# Reading a nanobody interface on a YgiT-type zinc finger

The nanobody in this design run covered a mixed surface on a YgiT-type zinc finger domain-containing protein from Chloroflexota. The patch spanned cysteine-bearing loops, strands with aromatic and acidic side chains, and a helical stretch.

Target: MKNCSFCQGAVESAHIEHVHRWQGRLYILRNVPVEVCNQCGEVYFTPQALKSMDAIVMGKEEPQEYREVPVYTL

Starting nanobody: QVQLQESGGGLVQAGGSLRLSCAASGNSFSFYASGWYRQAPGKEREFVAAIGFRGKTKYADSVKGRFTISRDNAKNTVYLQMNSLKPEDTAVYYCASIYFIYWGQGTQVTVSS

Here is the predicted structure of the unmutated complex.
């Protein structure tokens, strides 16, 4: 993709950390390959990233680590 | 495997309203960057509306002010609210990701005069 679909700005390849929420679970995904618009900041997940994320949420890959998350009621 | 399923189409009088839904199964791809396209008989498929990962929206000029795209992340569903419908809005409506990885099967919208 050469230009942002929303603002026509240039898109550039990057790797990001993404917290994904799916069916009541949280996944911390590191080194996610994306394209980012340098004008409006829109993030485009690559087809490769989407395939890998799908495999992870279907339980096909073991996590590298687990982190505890504090939960509060106000 | 991810599937996109459109619903909410039907027959409606001109000036009426419909809300289309696009639900994804398998994962949350539908809300990462989704759009609606339509195809009338004998015409090329055309862009209608899109919503990006960060919530930015874009509309075809022919539907601005009448259609609203939205997303409900908890239901993994993208909506197209269509108001003030015209006979020229008659088409099969498809939802798809902006990367065109996944397409639905389409839902028919027919607007009678």
């Amino acid at each position: 993709m050469k230009n942002c679909s929303f603002c026509q700005g240039a898109v550039e390849s990057a790797h990001i950390e993404h917290v994904h929420r799916w069916q009541g679970r949280l996944y911390i995904l590191r080194n996610v390959p994306v394209e980012v618009c340098n004008q409006c900041g829109e993030v485009y997940f690559t087809p490769q990233a989407l395939k890998s994320m799908d495999a992870i949420v279907m339980g096909k890959e073991e996590p590298q680590e687990y982190r505890e998350v504090p939960v509060y009621t106000l | 495997q991810v599937q996109l399923q459109e619903s909410g189409g039907g027959l409606v009088q001109a000036g009426g309203s419909l809300r289309l839904s696009c639900a994804a199964s398998g994962n949350s791809f539908s809300f990462y960057a989704s759009g609606w396209y339509r195809q009338a008989p004998g015409k090329e498929r055309e862009f209608v509306a899109a919503i990006g990962f960060r919530g930015k929206t874009k509309y075809a000029d022919s539907v601005k002010g009448r259609f609203t795209i939205s997303r409900d992340n908890a239901k993994n569903t993208v909506y197209l609210q269509m108001n003030s419908l015209k006979p020229e809005d008659t088409a099969v409506y498809y939802c798809a990701s902006i990367y065109f990885i996944y397409w639905g099967q389409g839902t028919q919208v027919t607007v009678s005069s």

Every structure and binding outcome here came from computation, with nothing measured. Residues are numbered sequentially along each chain, without an antibody scheme. All changes were in the nanobody, and each mutant was built on and compared with the reference, the best design up to that point.

## 1. F53I

F53 in CDR2 rested against target H18, V43 and F45, while its backbone hydrogen-bonded to target E42. With isoleucine, predicted binding was weaker, and no reliable complex emerged. A branched side chain probably could not span that patch as the flat ring had.

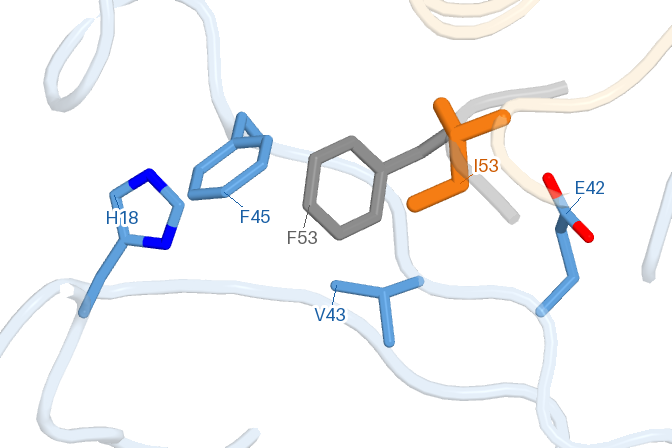
F53I beside target H18, E42, V43 and F45, with the old side chain gray, the new one orange and target residues blue. These views use one predicted model apiece and draw its polar contacts as dashes; the discussion ignores those that don't recur across predictions.

## 2. F29R and Y99V

F29 in CDR1 touched target L50 and D54, and Y99 in CDR3 lay against target Y44 and F45. The pair brought a predicted loss and an uncertain placement. Removing either aromatic ring could have been responsible.

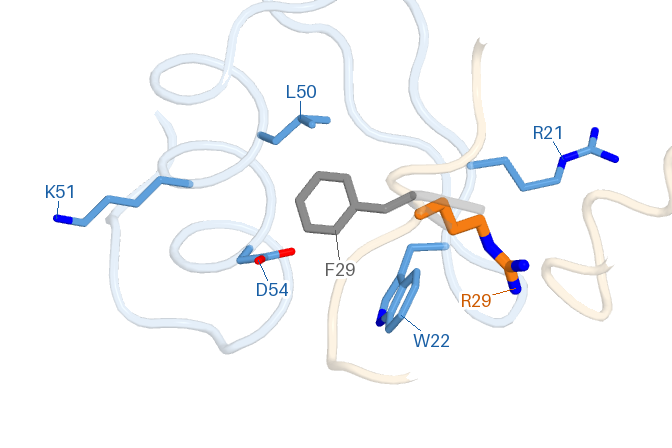
F29R with target R21, W22, L50, K51 and D54.

## 3. G26L and R54P

G26 in CDR1 grazed target W22, while R54 in CDR2 hydrogen-bonded to target G41 and E42. This mutant was a poorer predicted binder, without a dependable pose. Proline lacks a backbone NH and may have disrupted that bonding, though the bulky leucine could also have mattered.

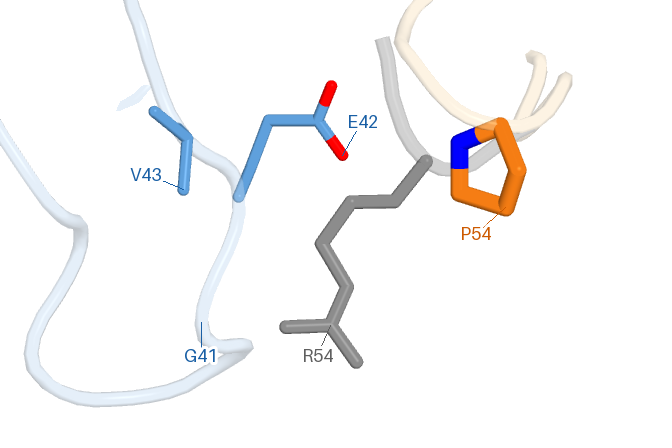
R54P near target G41, E42 and V43.

## 4. K58D

K58 in CDR2 lay along target F6 and hydrogen-bonded to the backbone of target S5. Aspartate was predicted to be damaging, and the docking became uncertain. Short and negative, it could presumably neither cover the ring nor donate that bond.

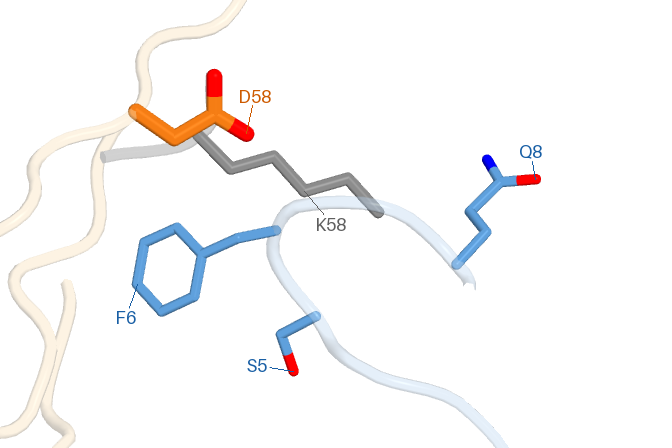
K58D alongside target S5, F6 and Q8.

## 5. F29V and K58Q

These changes replaced the ring touching target L50 and D54 and the lysine reaching target S5 and F6. Predicted binding weakened, with no convincing pose. Both side chains became shorter, so either may have fallen short of its partners.

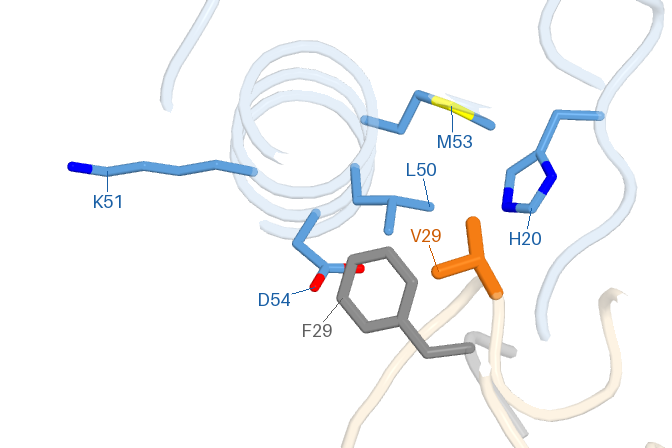
F29V with target H20, L50, K51, M53 and D54.

## 6. K58N and Y99I

Here the lysine at target S5 and F6 was changed along with the tyrosine on target Y44 and F45. The result was a predicted loss, again without a trustworthy complex. This fitted a need for lysine's reach at 58, although the missing ring at 99 could equally explain it.

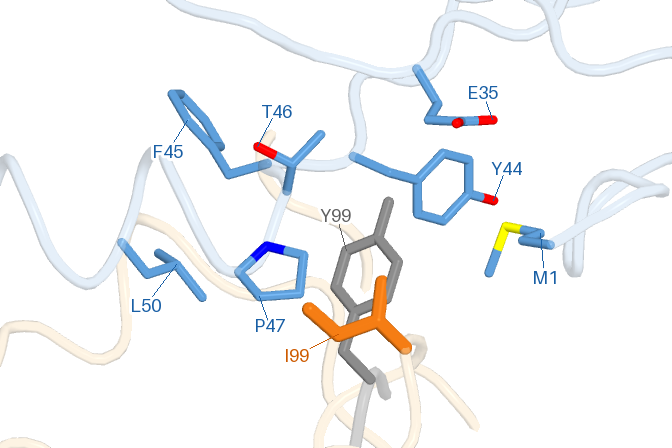
Y99I amid target M1, E35, Y44, F45, T46, P47 and L50.

## 7. S28I and T57I

S28 in CDR1 hydrogen-bonded to target H20 and touched target W22, whereas T57 in CDR2 only brushed target F6. The pair was predicted to be tolerated, leaving the reference unchanged. I28 made no lasting contact, and I57 stayed marginal. The pose shifted, bringing nanobody F31 onto target H18, H20 and F45, which perhaps offset contacts lost by nanobody F29 and Y32.

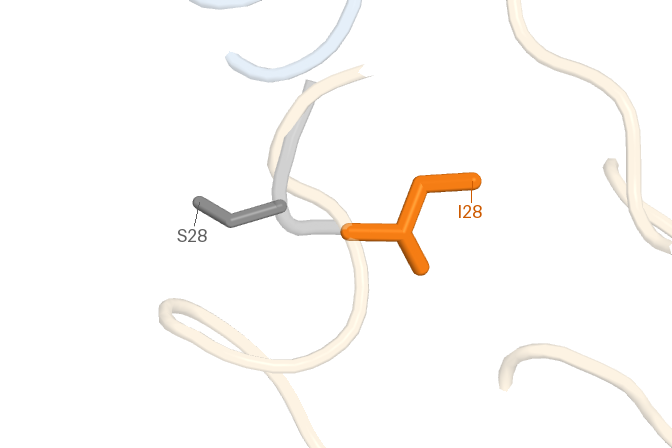
S28I with the old binder overlaid on the new pose and no target residue near enough to draw.

## 8. A50Y and K56I

In CDR2, A50 sat against target F6, and K56 against target F6 and C40. Predicted binding was weaker, and the nanobody found no reliable placement. Tyrosine may have crowded a space suited to alanine, or isoleucine may have lacked lysine's reach.

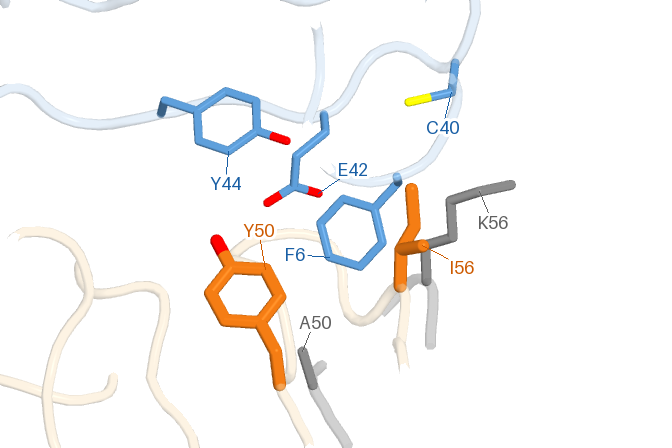
A50Y and K56I around target F6, C40, E42 and Y44.

## 9. F31Y and A33Q

Neither F31 nor A33 in CDR1 held a steady target contact. Changing both gave a predicted gain, and this mutant became the reference. Y31 brushed target H20, Q33 met target Y44, and nanobody F100 reached target P47, while nanobody S28 and Y32 lost their bonds to target H20. Glutamine's length plausibly filled a gap, but the two changes were not separated.

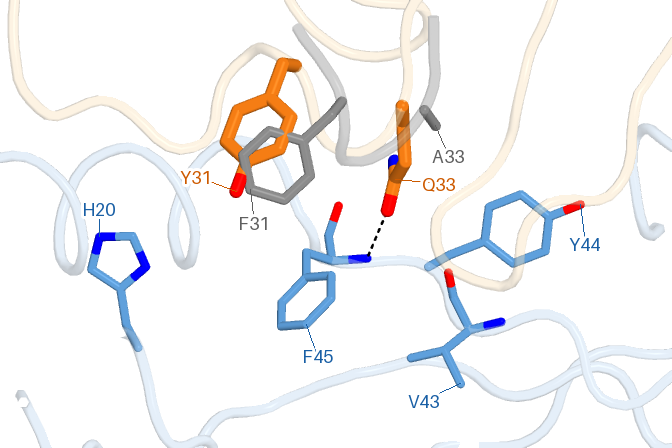
F31Y and A33Q with target H20, V43, Y44 and F45.

## 10. Y99L

In the new reference, Y99 leaned on target Y44. Leucine made a poorer predicted binder. It kept no steady contact, suggesting that hydrophobicity alone could not replace tyrosine's size and shape.

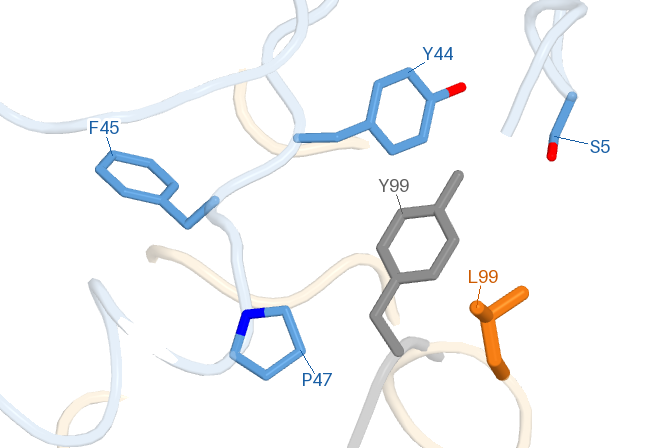
Y99L near target S5, Y44, F45 and P47.

## 11. Y32E and I51T

Y32 in CDR1 touched target L50, and I51 in CDR2 skimmed target F6. Together the changes were predicted to be damaging. Both contacts persisted, and nanobody S28 also reached target L50, so the contacts offered little explanation. A charge beside leucine may have been unfavorable, or threonine may have supported CDR2 less well.

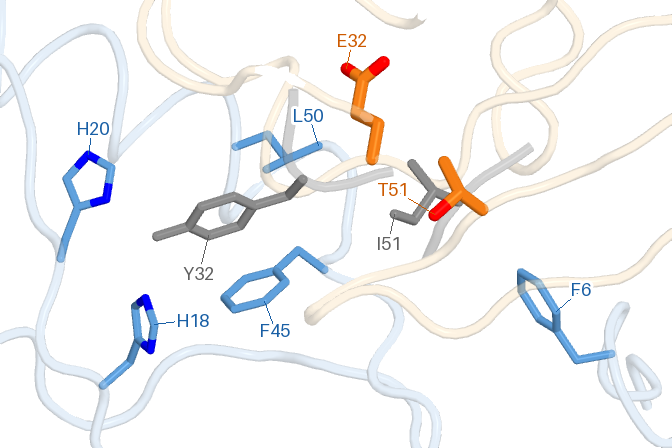
Y32E and I51T with target F6, H18, H20, F45 and L50.

## 12. F100P

F100 in CDR3 lay against target P47 and L50. With proline, predicted binding was stronger, and the change was carried forward. P100 touched only target P47, so extra contact at this position did not explain the gain. Proline may instead have stiffened the loop in a useful shape.

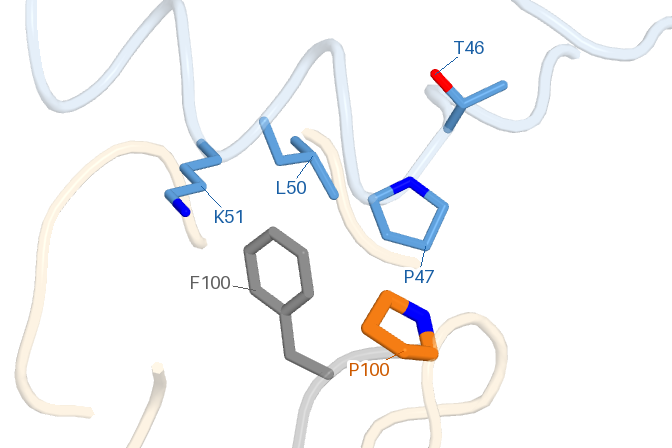
F100P beside target T46, P47, L50 and K51.

## 13. Q33I

By now, Q33 nestled among target F6, E42 and Y44, hydrogen-bonding to target E42 and the backbone of target V43. Isoleucine produced a predicted loss. It still touched both aromatic rings but formed neither bond, which suggested that glutamine's amide mattered as well as its bulk.

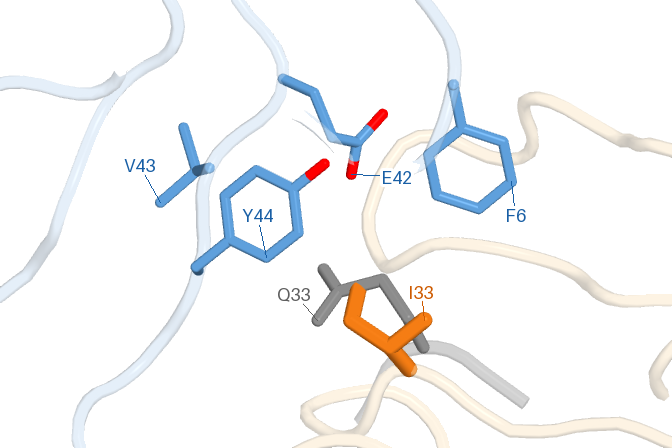
Q33I among target F6, E42, V43 and Y44.

## 14. G52R

G52 in CDR2 made only glancing contact with target F6 and E42. Arginine left predicted binding far weaker, with no credible pose. Despite the nearby negative charge, there was probably no room for so large a side chain.

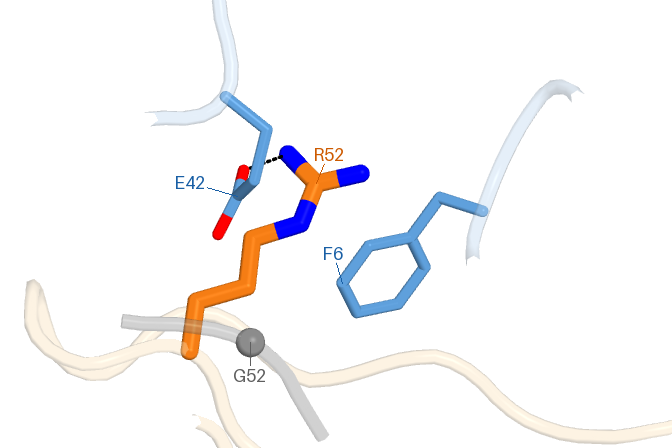
G52R next to target F6 and E42.

## 15. I98E

I98 in CDR3 just reached target S5. Predicted binding was essentially unchanged with glutamate, and the reference stayed. E98 found no steady partner. Nanobody F53 and R54 gained contacts with target V43 and E42, perhaps balancing the loss of nanobody P100's contact with target P47.

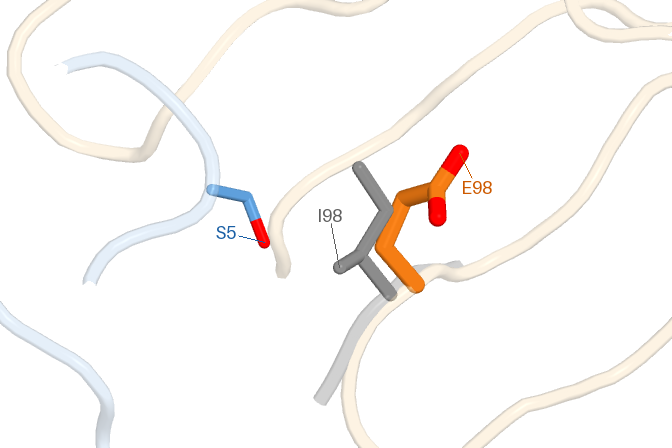
I98E near target S5.

## 16. N27D and I51L

N27 in CDR1 touched target W22, D54 and V57, while I51 skimmed target F6. This mutant was a poorer predicted binder. D27 lost contact with target D54, possibly through charge repulsion, and nanobody Y31 lost its bonds to target H18 and H20. L51 remained peripheral but could not be ruled out as a cause.

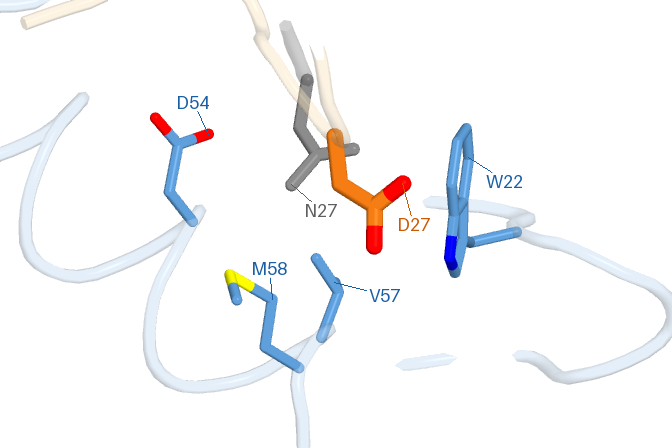
N27D with target W22, D54, V57 and M58.

## 17. N27M and Y99L

N27 sat against target W22, D54 and V57, while Y99 now touched target M1, Y44 and P47 and hydrogen-bonded to target E35. The predicted loss was large. Both replacements made only faint contacts, and nanobody S28 lost its bond to target D54. Y99L alone had hurt an earlier reference, so it likely contributed, while methionine's share was unclear.

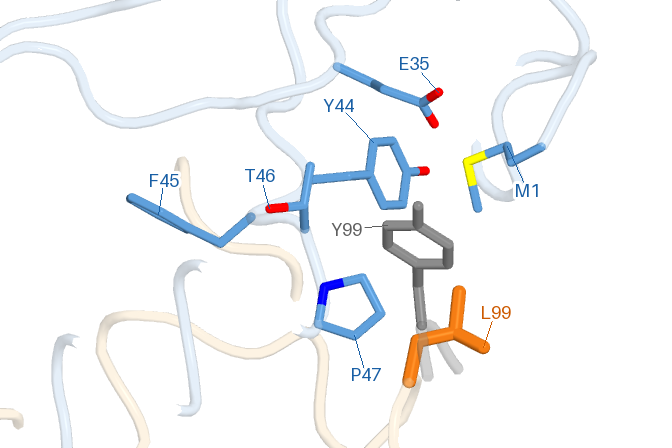
Y99L amid target M1, E35, Y44, F45, T46 and P47.

## 18. G26S and I98E

G26 had no lasting target contact, and I98 just reached target S5. The combination was predicted to be advantageous and became the reference. S26 hydrogen-bonded to target D54, as did the backbones of nanobody N27 and S28, and E98 bonded to target S5. Since I98E alone had been neutral on the same reference, serine probably made the difference, by itself or in concert with glutamate.

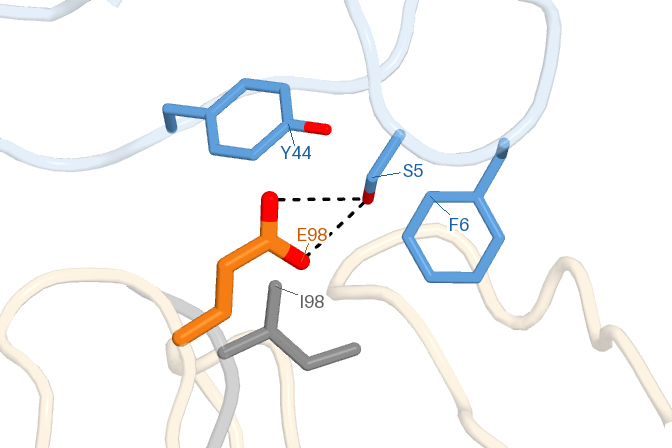
I98E with target S5, F6 and Y44.

## What this target wants

Mutant 18 was the best design overall, carrying G26S, F31Y, A33Q, I98E and F100P. It was a far better predicted binder than the start, with a confidently modelled interface.

Final nanobody: QVQLQESGGGLVQAGGSLRLSCAASSNSFSYYQSGWYRQAPGKEREFVAAIGFRGKTKYADSVKGRFTISRDNAKNTVYLQMNSLKPEDTAVYYCASEYPIYWGQGTQVTVSS

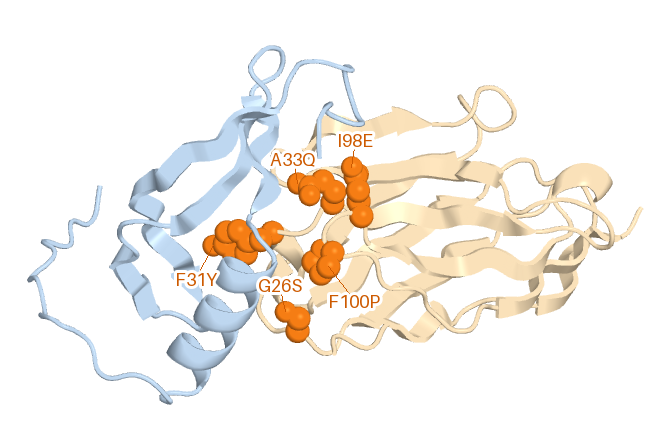
The final complex, with the target pale blue, the binder pale orange and side chains that differ from the start as orange spheres.

In CDR1, the predictions favored small, neutral hydrogen-bonding residues at 26 to 28 around target D54. Tyrosine at 31 bonded to target H18 and H20 while covering target F45 and M53. Position 33 suited glutamine, which combined packing with bonds to target E42 and V43.

In CDR2, they favored glycine at 52, phenylalanine at 53 over target V43 and F45, and a long lysine at 58 for target S5 and F6. R54 bonded to target G41 and E42, though it was never changed alone. In CDR3, they favored tyrosine at 99, spanning target Y44 to P47 and bonding to target E35, followed by proline at 100. Glutamate at 98 could bond to target S5 but brought no predicted gain alone.

The predictions argued against aliphatic replacements at 33, 53 and 99, a bulky residue at 52 and an acid at 58. More tentatively, they also discouraged acids at 27 and 32, beside target D54 and L50.